The target was the DUF6881 domain-containing protein from Paraburkholderia.

Target sequence: MRVSDKPGKADGEQKMDEAFQPIYIDVAWTHDFEAEPIRLVSQLDNQRYEVRKLEFFRDGRVGYADGLKSAMGTQLGELPVPPLIEINSDAQFDARIIESTLFNQLWSKHAFGPEA

Starting nanobody (VHH), numbered sequentially along the chain: QVQLVESGGGSVQAGGSLRLSCAASGTTSSIKAMGWFRQAPGKEREGVAALYTISGNPYYADSVKGRFTVSLDNAKNTVYLQMNSLKPEDTALYYCAATSLAGYLAGRSNFFDYWGQGTQVTVSA

Computed backbone of the complex, before any changes:
Amino acid sequence: MRVSDKPGKADGEQKMDEAFQPIYIDVAWTHDFEAEPIRLVSQLDNQRYEVRKLEFFRDGRVGYADGLKSAMGTQLGELPVPPLIEINSDAQFDARIIESTLFNQLWSKHAFGPEA
Amino acid sequence: QVQLVESGGGSVQAGGSLRLSCAASGTTSSIKAMGWFRQAPGKEREGVAALYTISGNPYYADSVKGRFTVSLDNAKNTVYLQMNSLKPEDTALYYCAATSLAGYLAGRSNFFDYWGQGTQVTVSA
């Protein structure tokens, strides 16, 4: 399995990239709409764009998107996600940071099979 | 019902400036966010800028940060996009959009209910 290729240093930019860590957020959305998600779970890049996303709907459907594939109409956002303090300033939302392990567990469960 | 009308598009040389306007009419008190999206021929639509009406905080695509400014005139229900230091890659059809959903969702075009017809911006080298 060639999951990682480490024939030495990929380039000399490792020091600048040391600050980059993916951010994973879990946003509960309280509303009365039937067709909108009630929970949005996202992996963000260092510019706060979504790179993977799950949407949980009231009827139990789960949508996903990763830039190549999608289900249930779910799409990655086209602009950066605001800071959590901004999201949480709206009483409809309850956003928190989650660990990558929780995100990956949800992704594996709902995005039509994890990559082996 | 909300209607959106864009104006201000046109042709400009690289390094120039343009100001787009989007006037909203109808039940505008229900609008929670307004934004600008663009689509170049043969490319996917992308977000340019959005503004949450409650907080007034703007959000920008990385490709336009420092060059574009979104603003809102609440008295006229009009959102503006000031585009400075324009580049040929900014050439696109620019759409104004509005949503009555929560402002956090303003960067997500599939959550927008109301769309303008689009205004063309062309930037020549």

All structures and binding effects described here were computed, and none were measured.

Round 1 introduced p.Asn110Phe into the binder's CDR3, and the variant was predicted to bind far worse than the starting nanobody, which remained the parent sequence. Asn110 had rested against target Gln75, whereas the mutant could not be placed reliably on the target. A small, neutral amide may suit that polar neighbour better than a bulky ring.

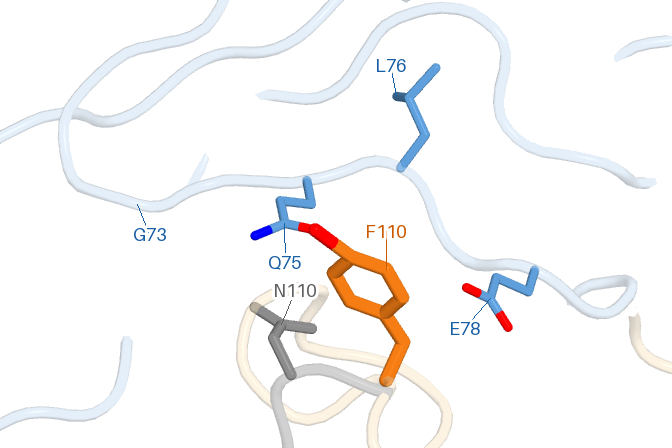
Close-up of p.Asn110Phe, with the old side chain in gray, the new one in orange, and target Gly73, Gln75, Leu76 and Glu78 in blue. The close-ups each come from a single predicted structure, whose polar contacts are dashed; a bond that most other predictions lack is treated as absent in the text.

Round 2 paired p.Phe111Lys+p.Phe112Tyr in CDR3, and the modelled association was favored over that of the parent sequence. Phe111 had lain against target Glu36 and Pro37, while Lys111 formed a salt bridge with Glu36. Position 112 made no persistent contact before or after. Binder Gly47 also gained a backbone hydrogen bond to target Glu78, and binder Tyr104 reached target Leu40. Giving the acid a positive partner was a plausible cause, although neither mutation was tested alone. Both were carried forward.

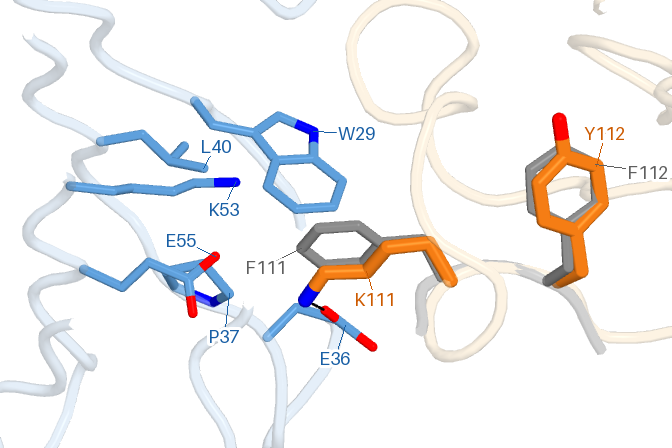
The p.Phe111Lys+p.Phe112Tyr sites with target Trp29, Glu36, Pro37 and Glu55.

In round 3, p.Ser55Pro+p.Leu101Tyr+p.Gly107Asp was expected to leave the nanobody far less able to bind. In the parent sequence, CDR2 Ser55 hydrogen-bonded to target Glu86, CDR3 Leu101 touched target Trp29 and Phe33, and CDR3 Gly107 paired its backbone with that of target Glu78. No trustworthy complex emerged for the variant. Proline removed a hydroxyl and aspartate brought negative charge to an acidic area, but the three effects could not be separated.

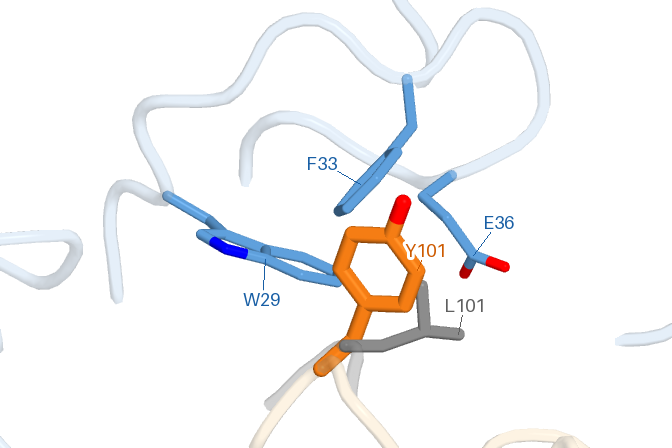
The p.Leu101Tyr site by target Trp29, Phe33 and Glu36, with the variant laid onto the parent's pose.

Round 4 applied p.Tyr59Lys in CDR2, which was computed to be binding-neutral and was not kept. Tyr59 had covered target Pro82, Pro83 and Glu86 and hydrogen-bonded to the last. Lysine kept the Pro82 contact and formed a salt bridge with Glu86, while binder Ser55 lost its bond to that acid. The new charge pair may have just offset the losses.

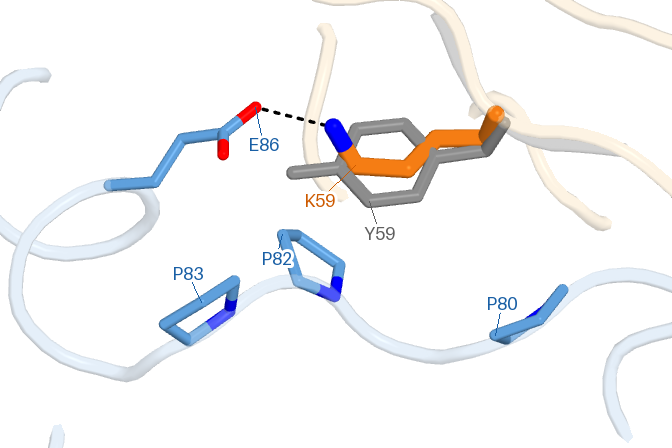
Binder p.Tyr59Lys beside target Pro80, Pro82, Pro83 and Glu86.

Round 5 made p.Tyr52Ser in CDR2, with predicted binding about the same as for the parent sequence. The tyrosine had leaned on target Pro82 and Glu86, and serine made no lasting contact, which suggested that the ring contributed little on balance. The parent sequence kept Tyr52.

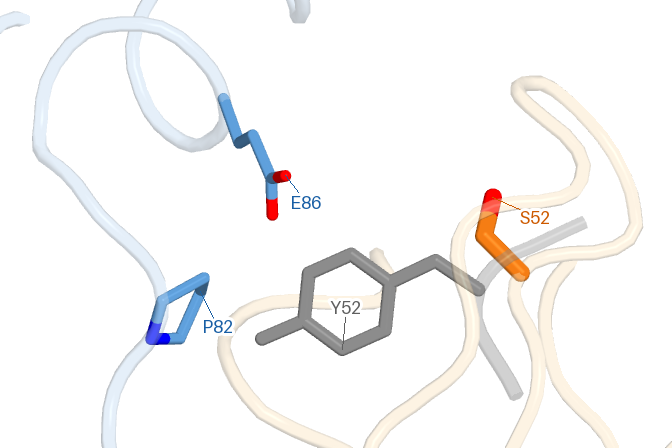
Binder p.Tyr52Ser with target Pro82 and Glu86.

For p.Asn57Phe in round 6, the modelled association was on par with that of the parent sequence. This CDR2 position gave up its hydrogen bond to target Glu86 and spread its packing to target Pro82 and Pro83. Binder Tyr59 also lost its bond to Glu86. Added nonpolar contact apparently balanced the lost polar bonds, and the mutation was not adopted.

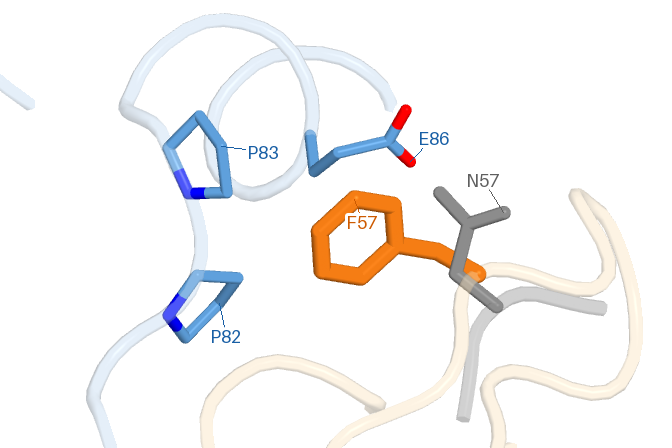
The p.Asn57Phe site near target Pro82, Pro83 and Glu86.

The round 7 variant, p.Tyr59Trp+p.Ala102Tyr+p.Asn110Arg, was predicted to be far less able to bind. It enlarged three binder side chains that already touched the target: Tyr59 at Pro82, Pro83 and Glu86, Ala102 at Phe93, and Asn110 at Gln75. Crowding was a reasonable guess, but with no dependable binding mode, the loss could not be traced to one site.

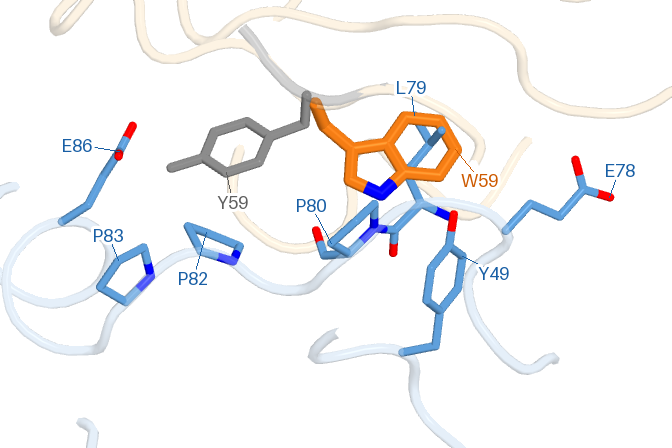
The p.Tyr59Trp site near target Pro80, Pro82, Pro83 and Glu86, with the variant superimposed on the parent's pose.

In round 8, the CDR2 combination p.Tyr52Leu+p.Ser55Thr+p.Asn57Ser disfavored binding in the prediction. Leu52 still met target Pro82 and Glu86, and Ser57 still hydrogen-bonded to Glu86, but Thr55 only grazed it. The nanobody also shifted. Its Leu101 moved from target Phe33 to Phe93, and its Tyr104 exchanged target Val27 and Leu40 for Leu79 and a hydrogen bond to the Pro80 backbone. Changes in CDR2 thus seemed able to unsettle the hydrophobic contacts of CDR3.

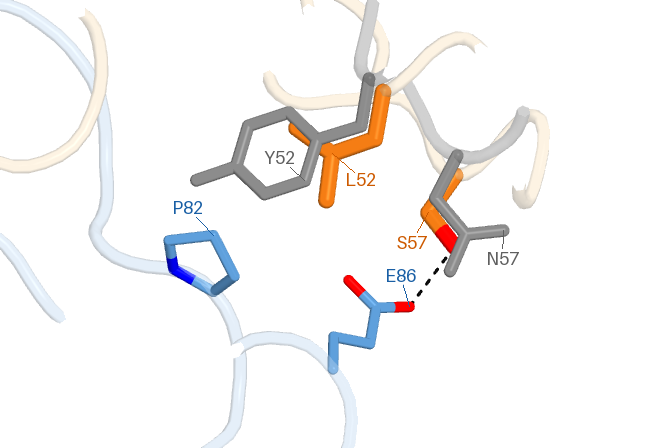
Binder p.Tyr52Leu and p.Asn57Ser beside target Pro82 and Glu86.

Round 9 tried p.Tyr104Trp+p.Lys111Asn in CDR3, which was predicted to bind far worse than the parent sequence. Trp104 retained the tyrosine's contacts with target Val27, Leu40, Val81, Ile87 and Phe93 and added Pro82. Asn111 reduced the salt bridge with target Glu36 to a hydrogen bond, while binder Arg108 gained a bridge to target Glu55. The lost charge or an awkward fit of the larger ring may have outweighed the extra contacts.

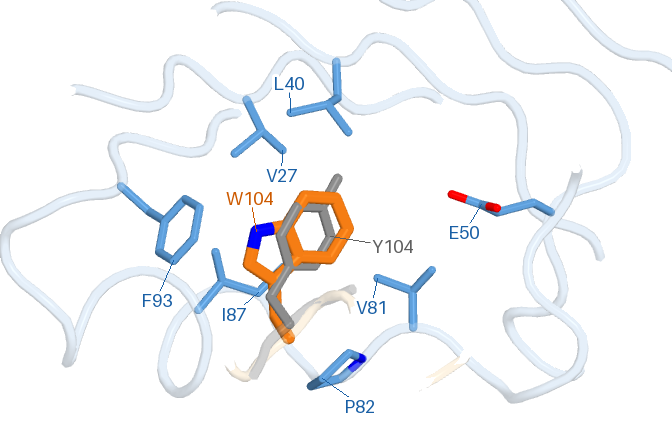
Binder p.Tyr104Trp among target Val27, Leu40, Val81, Pro82, Ile87 and Phe93.

With p.Leu101Asn in round 10, the computed association was disfavored relative to the parent sequence. Leucine had spanned target Trp29 and Phe33, and asparagine touched only Phe33. The short polar side chain probably gave up packing against these rings without supplying anything in return.

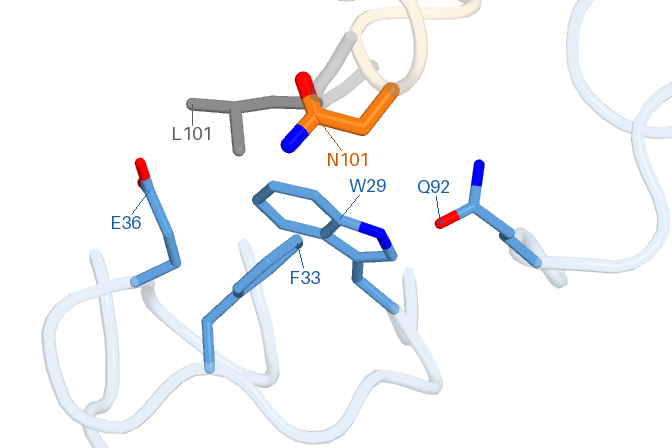
The p.Leu101Asn site with target Trp29, Phe33, Glu36 and Gln92.

In round 11, p.Tyr52Phe+p.Tyr104Arg was expected to leave the binder far less able to engage the target. Its placement became too uncertain to assign contacts. Position 52, by target Pro82 and Glu86, lost only a hydroxyl, whereas position 104 acquired a charge where tyrosine had sat among nonpolar target residues such as Val27, Leu40 and Phe93. The arginine was the likelier cause, though it was not isolated.

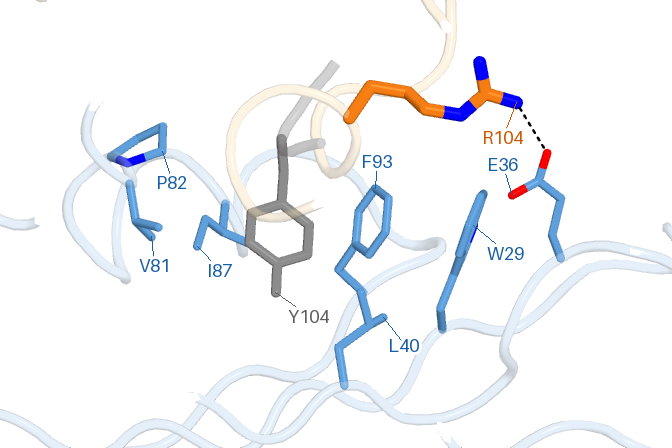
Binder p.Tyr104Arg with target Trp29, Leu40, Val81, Ile87 and Phe93.

Round 12 applied p.Tyr52Phe+p.Tyr59Arg+p.Gly107Lys, which was modelled as disfavoring binding. Phe52 preserved the old contacts. Arg59 kept target Pro82 and formed a salt bridge with Glu86, but left Pro83, and binder Ser55 lost its bond to Glu86. Lys107 paired its backbone with target Glu78 and Leu79, added packing and bridged to target Glu50, yet it also approached the positive target Lys53. That repulsion may have contributed, but the mixed contacts offered no clear explanation.

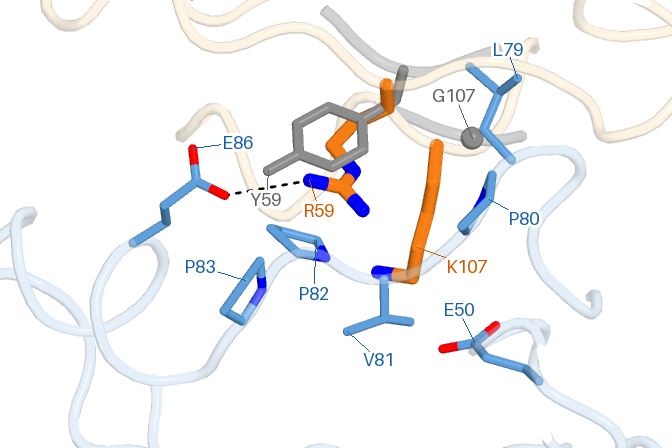
Binder p.Gly107Lys and p.Tyr59Arg with target Glu50, Leu79, Val81, Pro82 and Glu86.

For p.Asn57Ser+p.Leu101Glu+p.Lys111Tyr in round 13, the predicted association was less favorable than for the parent sequence. Ser57 maintained a hydrogen bond to target Glu86. Glu101 left target Trp29 and Phe33, making only a backbone hydrogen bond to target Gln92. Tyr111 touched Trp29 but replaced the salt bridge to target Glu36 with a hydrogen bond. Adding an acid and removing a base near Glu36 plausibly hurt, despite a new bridge from binder Arg108 to target Glu55.

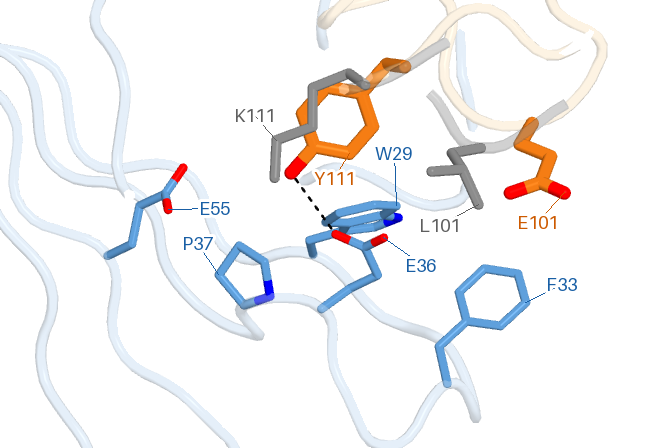
The p.Leu101Glu and p.Lys111Tyr sites with target Trp29, Phe33, Glu36 and Glu55.

The p.Leu101Glu+p.Asn110Glu variant of round 14 was computed to be far less able to bind. It replaced the side chains that had met target Trp29, Phe33 and Gln75, and no credible arrangement of the complex was found. The two added negative charges may have been repelled by this glutamate-rich face of the target.

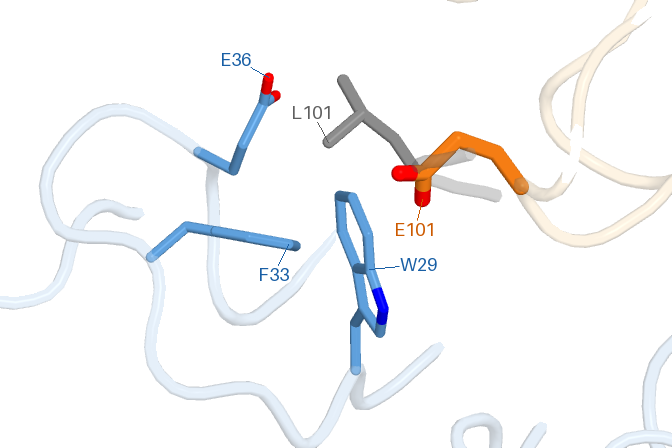
Binder p.Leu101Glu near target Trp29, Phe33 and Glu36.

Round 15 applied p.Asn57Ser+p.Thr99Leu+p.Leu101Arg, which was predicted to favor binding. Arg101 gave up target Trp29 but kept Phe33, and it added a salt bridge with target Glu36 and a backbone hydrogen bond to target Gln92. Ser57 still bonded to target Glu86, and CDR3 position 99 had no stable target contact in either form. Binder Asp62 gained a hydrogen bond to target Gln47 and binder Arg108 a bridge to target Glu55, while binder Tyr59 lost its bond to Glu86. Arginine's long chain and charged tip could suit a site with both a ring and an acid, but no variant isolated its effect. The triple mutant became the parent sequence.

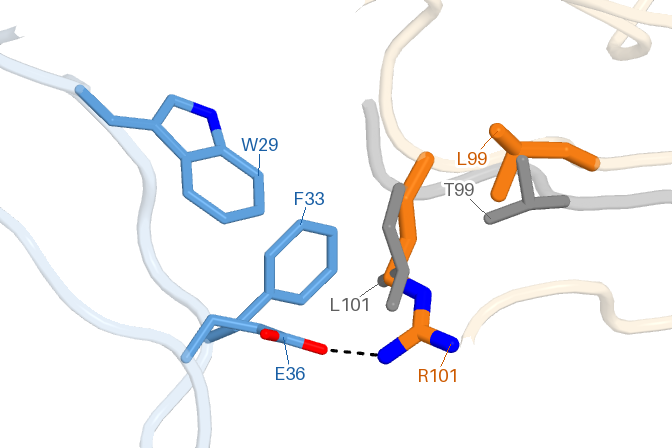
Binder p.Leu101Arg and p.Thr99Leu with target Trp29, Phe33 and Glu36.

Relative to this new parent sequence, p.Tyr104Met in round 16 was expected to bind worse. Methionine still reached target Val27, Ile87 and Phe93 but no longer touched Leu40. Hydrophobicity alone seemed insufficient, and the flat, rigid tyrosine ring probably filled the site better.

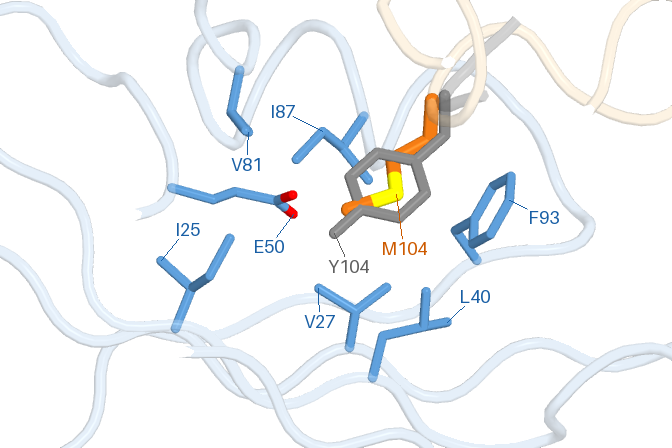
The p.Tyr104Met site among target Val27, Leu40, Val81, Ile87 and Phe93.

For p.Tyr52Ile in round 17, the modelled association was favored over that of the parent sequence. Isoleucine lay against the same target residues, Pro82 and Glu86, and binder Tyr59 recovered its hydrogen bond to Glu86. Since serine had been neutral here in an earlier parent, the gain may have come from shedding ring bulk while retaining nonpolar contact. The mutation was carried forward.

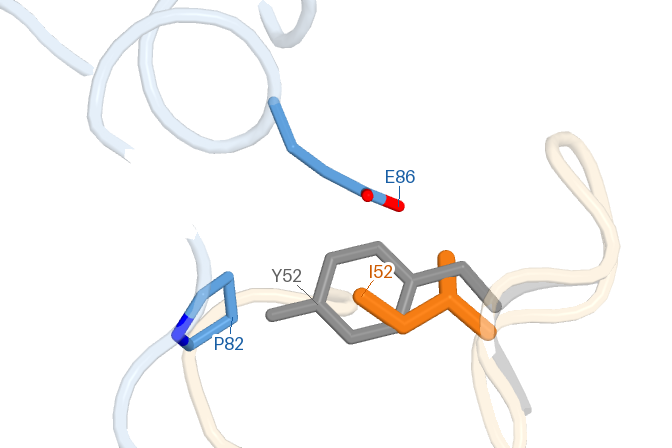
Binder p.Tyr52Ile next to target Pro82 and Glu86.

In round 18, p.Ser57His+p.Leu105Val was predicted to leave the nanobody far less able to bind. His57 lost the hydrogen bond to target Glu86 and hardly reached it, and the shorter Val105 in CDR3 only brushed target Trp29. New contacts from binder Tyr104 to target Val81 and from binder Arg108 to target Gln75 evidently did not compensate. Either mutation could have contributed, although the earlier tolerance of Phe57 cast more suspicion on shortening Leu105.

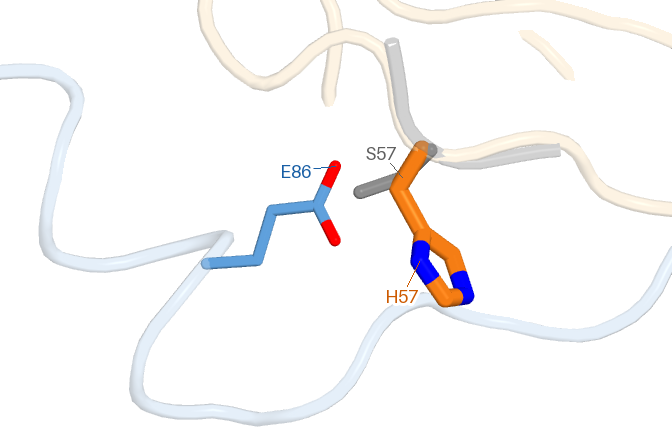
The p.Ser57His site beside target Glu86.

The best design was the round 17 variant, which carried p.Tyr52Ile+p.Asn57Ser+p.Thr99Leu+p.Leu101Arg+p.Phe111Lys+p.Phe112Tyr. It was predicted to bind far better than the starting nanobody, and its interface was modelled with confidence.

Final sequence: QVQLVESGGGSVQAGGSLRLSCAASGTTSSIKAMGWFRQAPGKEREGVAALITISGSPYYADSVKGRFTVSLDNAKNTVYLQMNSLKPEDTALYYCAALSRAGYLAGRSNKYDYWGQGTQVTVSA

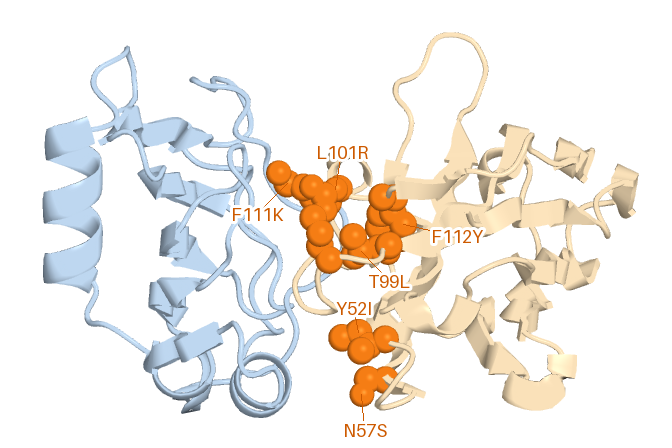
The whole final complex, with the target in pale blue, the binder in pale orange and the side chains that differ from the start as orange spheres.

Overall, the predictions favored a binder with a hydrophobic CDR3 centre flanked by positive charge. Binder Tyr104 sat among target Val27, Leu40, Ile87 and Phe93, with binder Ala102 on Phe93 and binder Leu105 on target Trp29. Every variant that altered one of these three fared worse, though only p.Tyr104Met was tested alone. Binder Arg101 and Lys111 both paired with target Glu36, and each arrived as part of an improved combination. Target Glu78 was held by hydrogen bonds from binder Gly47, Gly107 and Ser109.

In CDR2, the predictions favored isoleucine at position 52 against target Pro82, with the hydroxyl-bearing Ser55, Ser57 and Tyr59 around target Glu86. This loop was more forgiving of single mutations, although an extra ring at 57 or a salt bridge from 59 brought no predicted gain. The predictions argued against asparagine at binder position 101 and phenylalanine at 110. They also disfavored combinations that added acids to CDR3, removed the charge at 111, or replaced Ser55, Gly107 or Asn110. Matching the chemistry of each target patch appeared to matter more than adding contacts.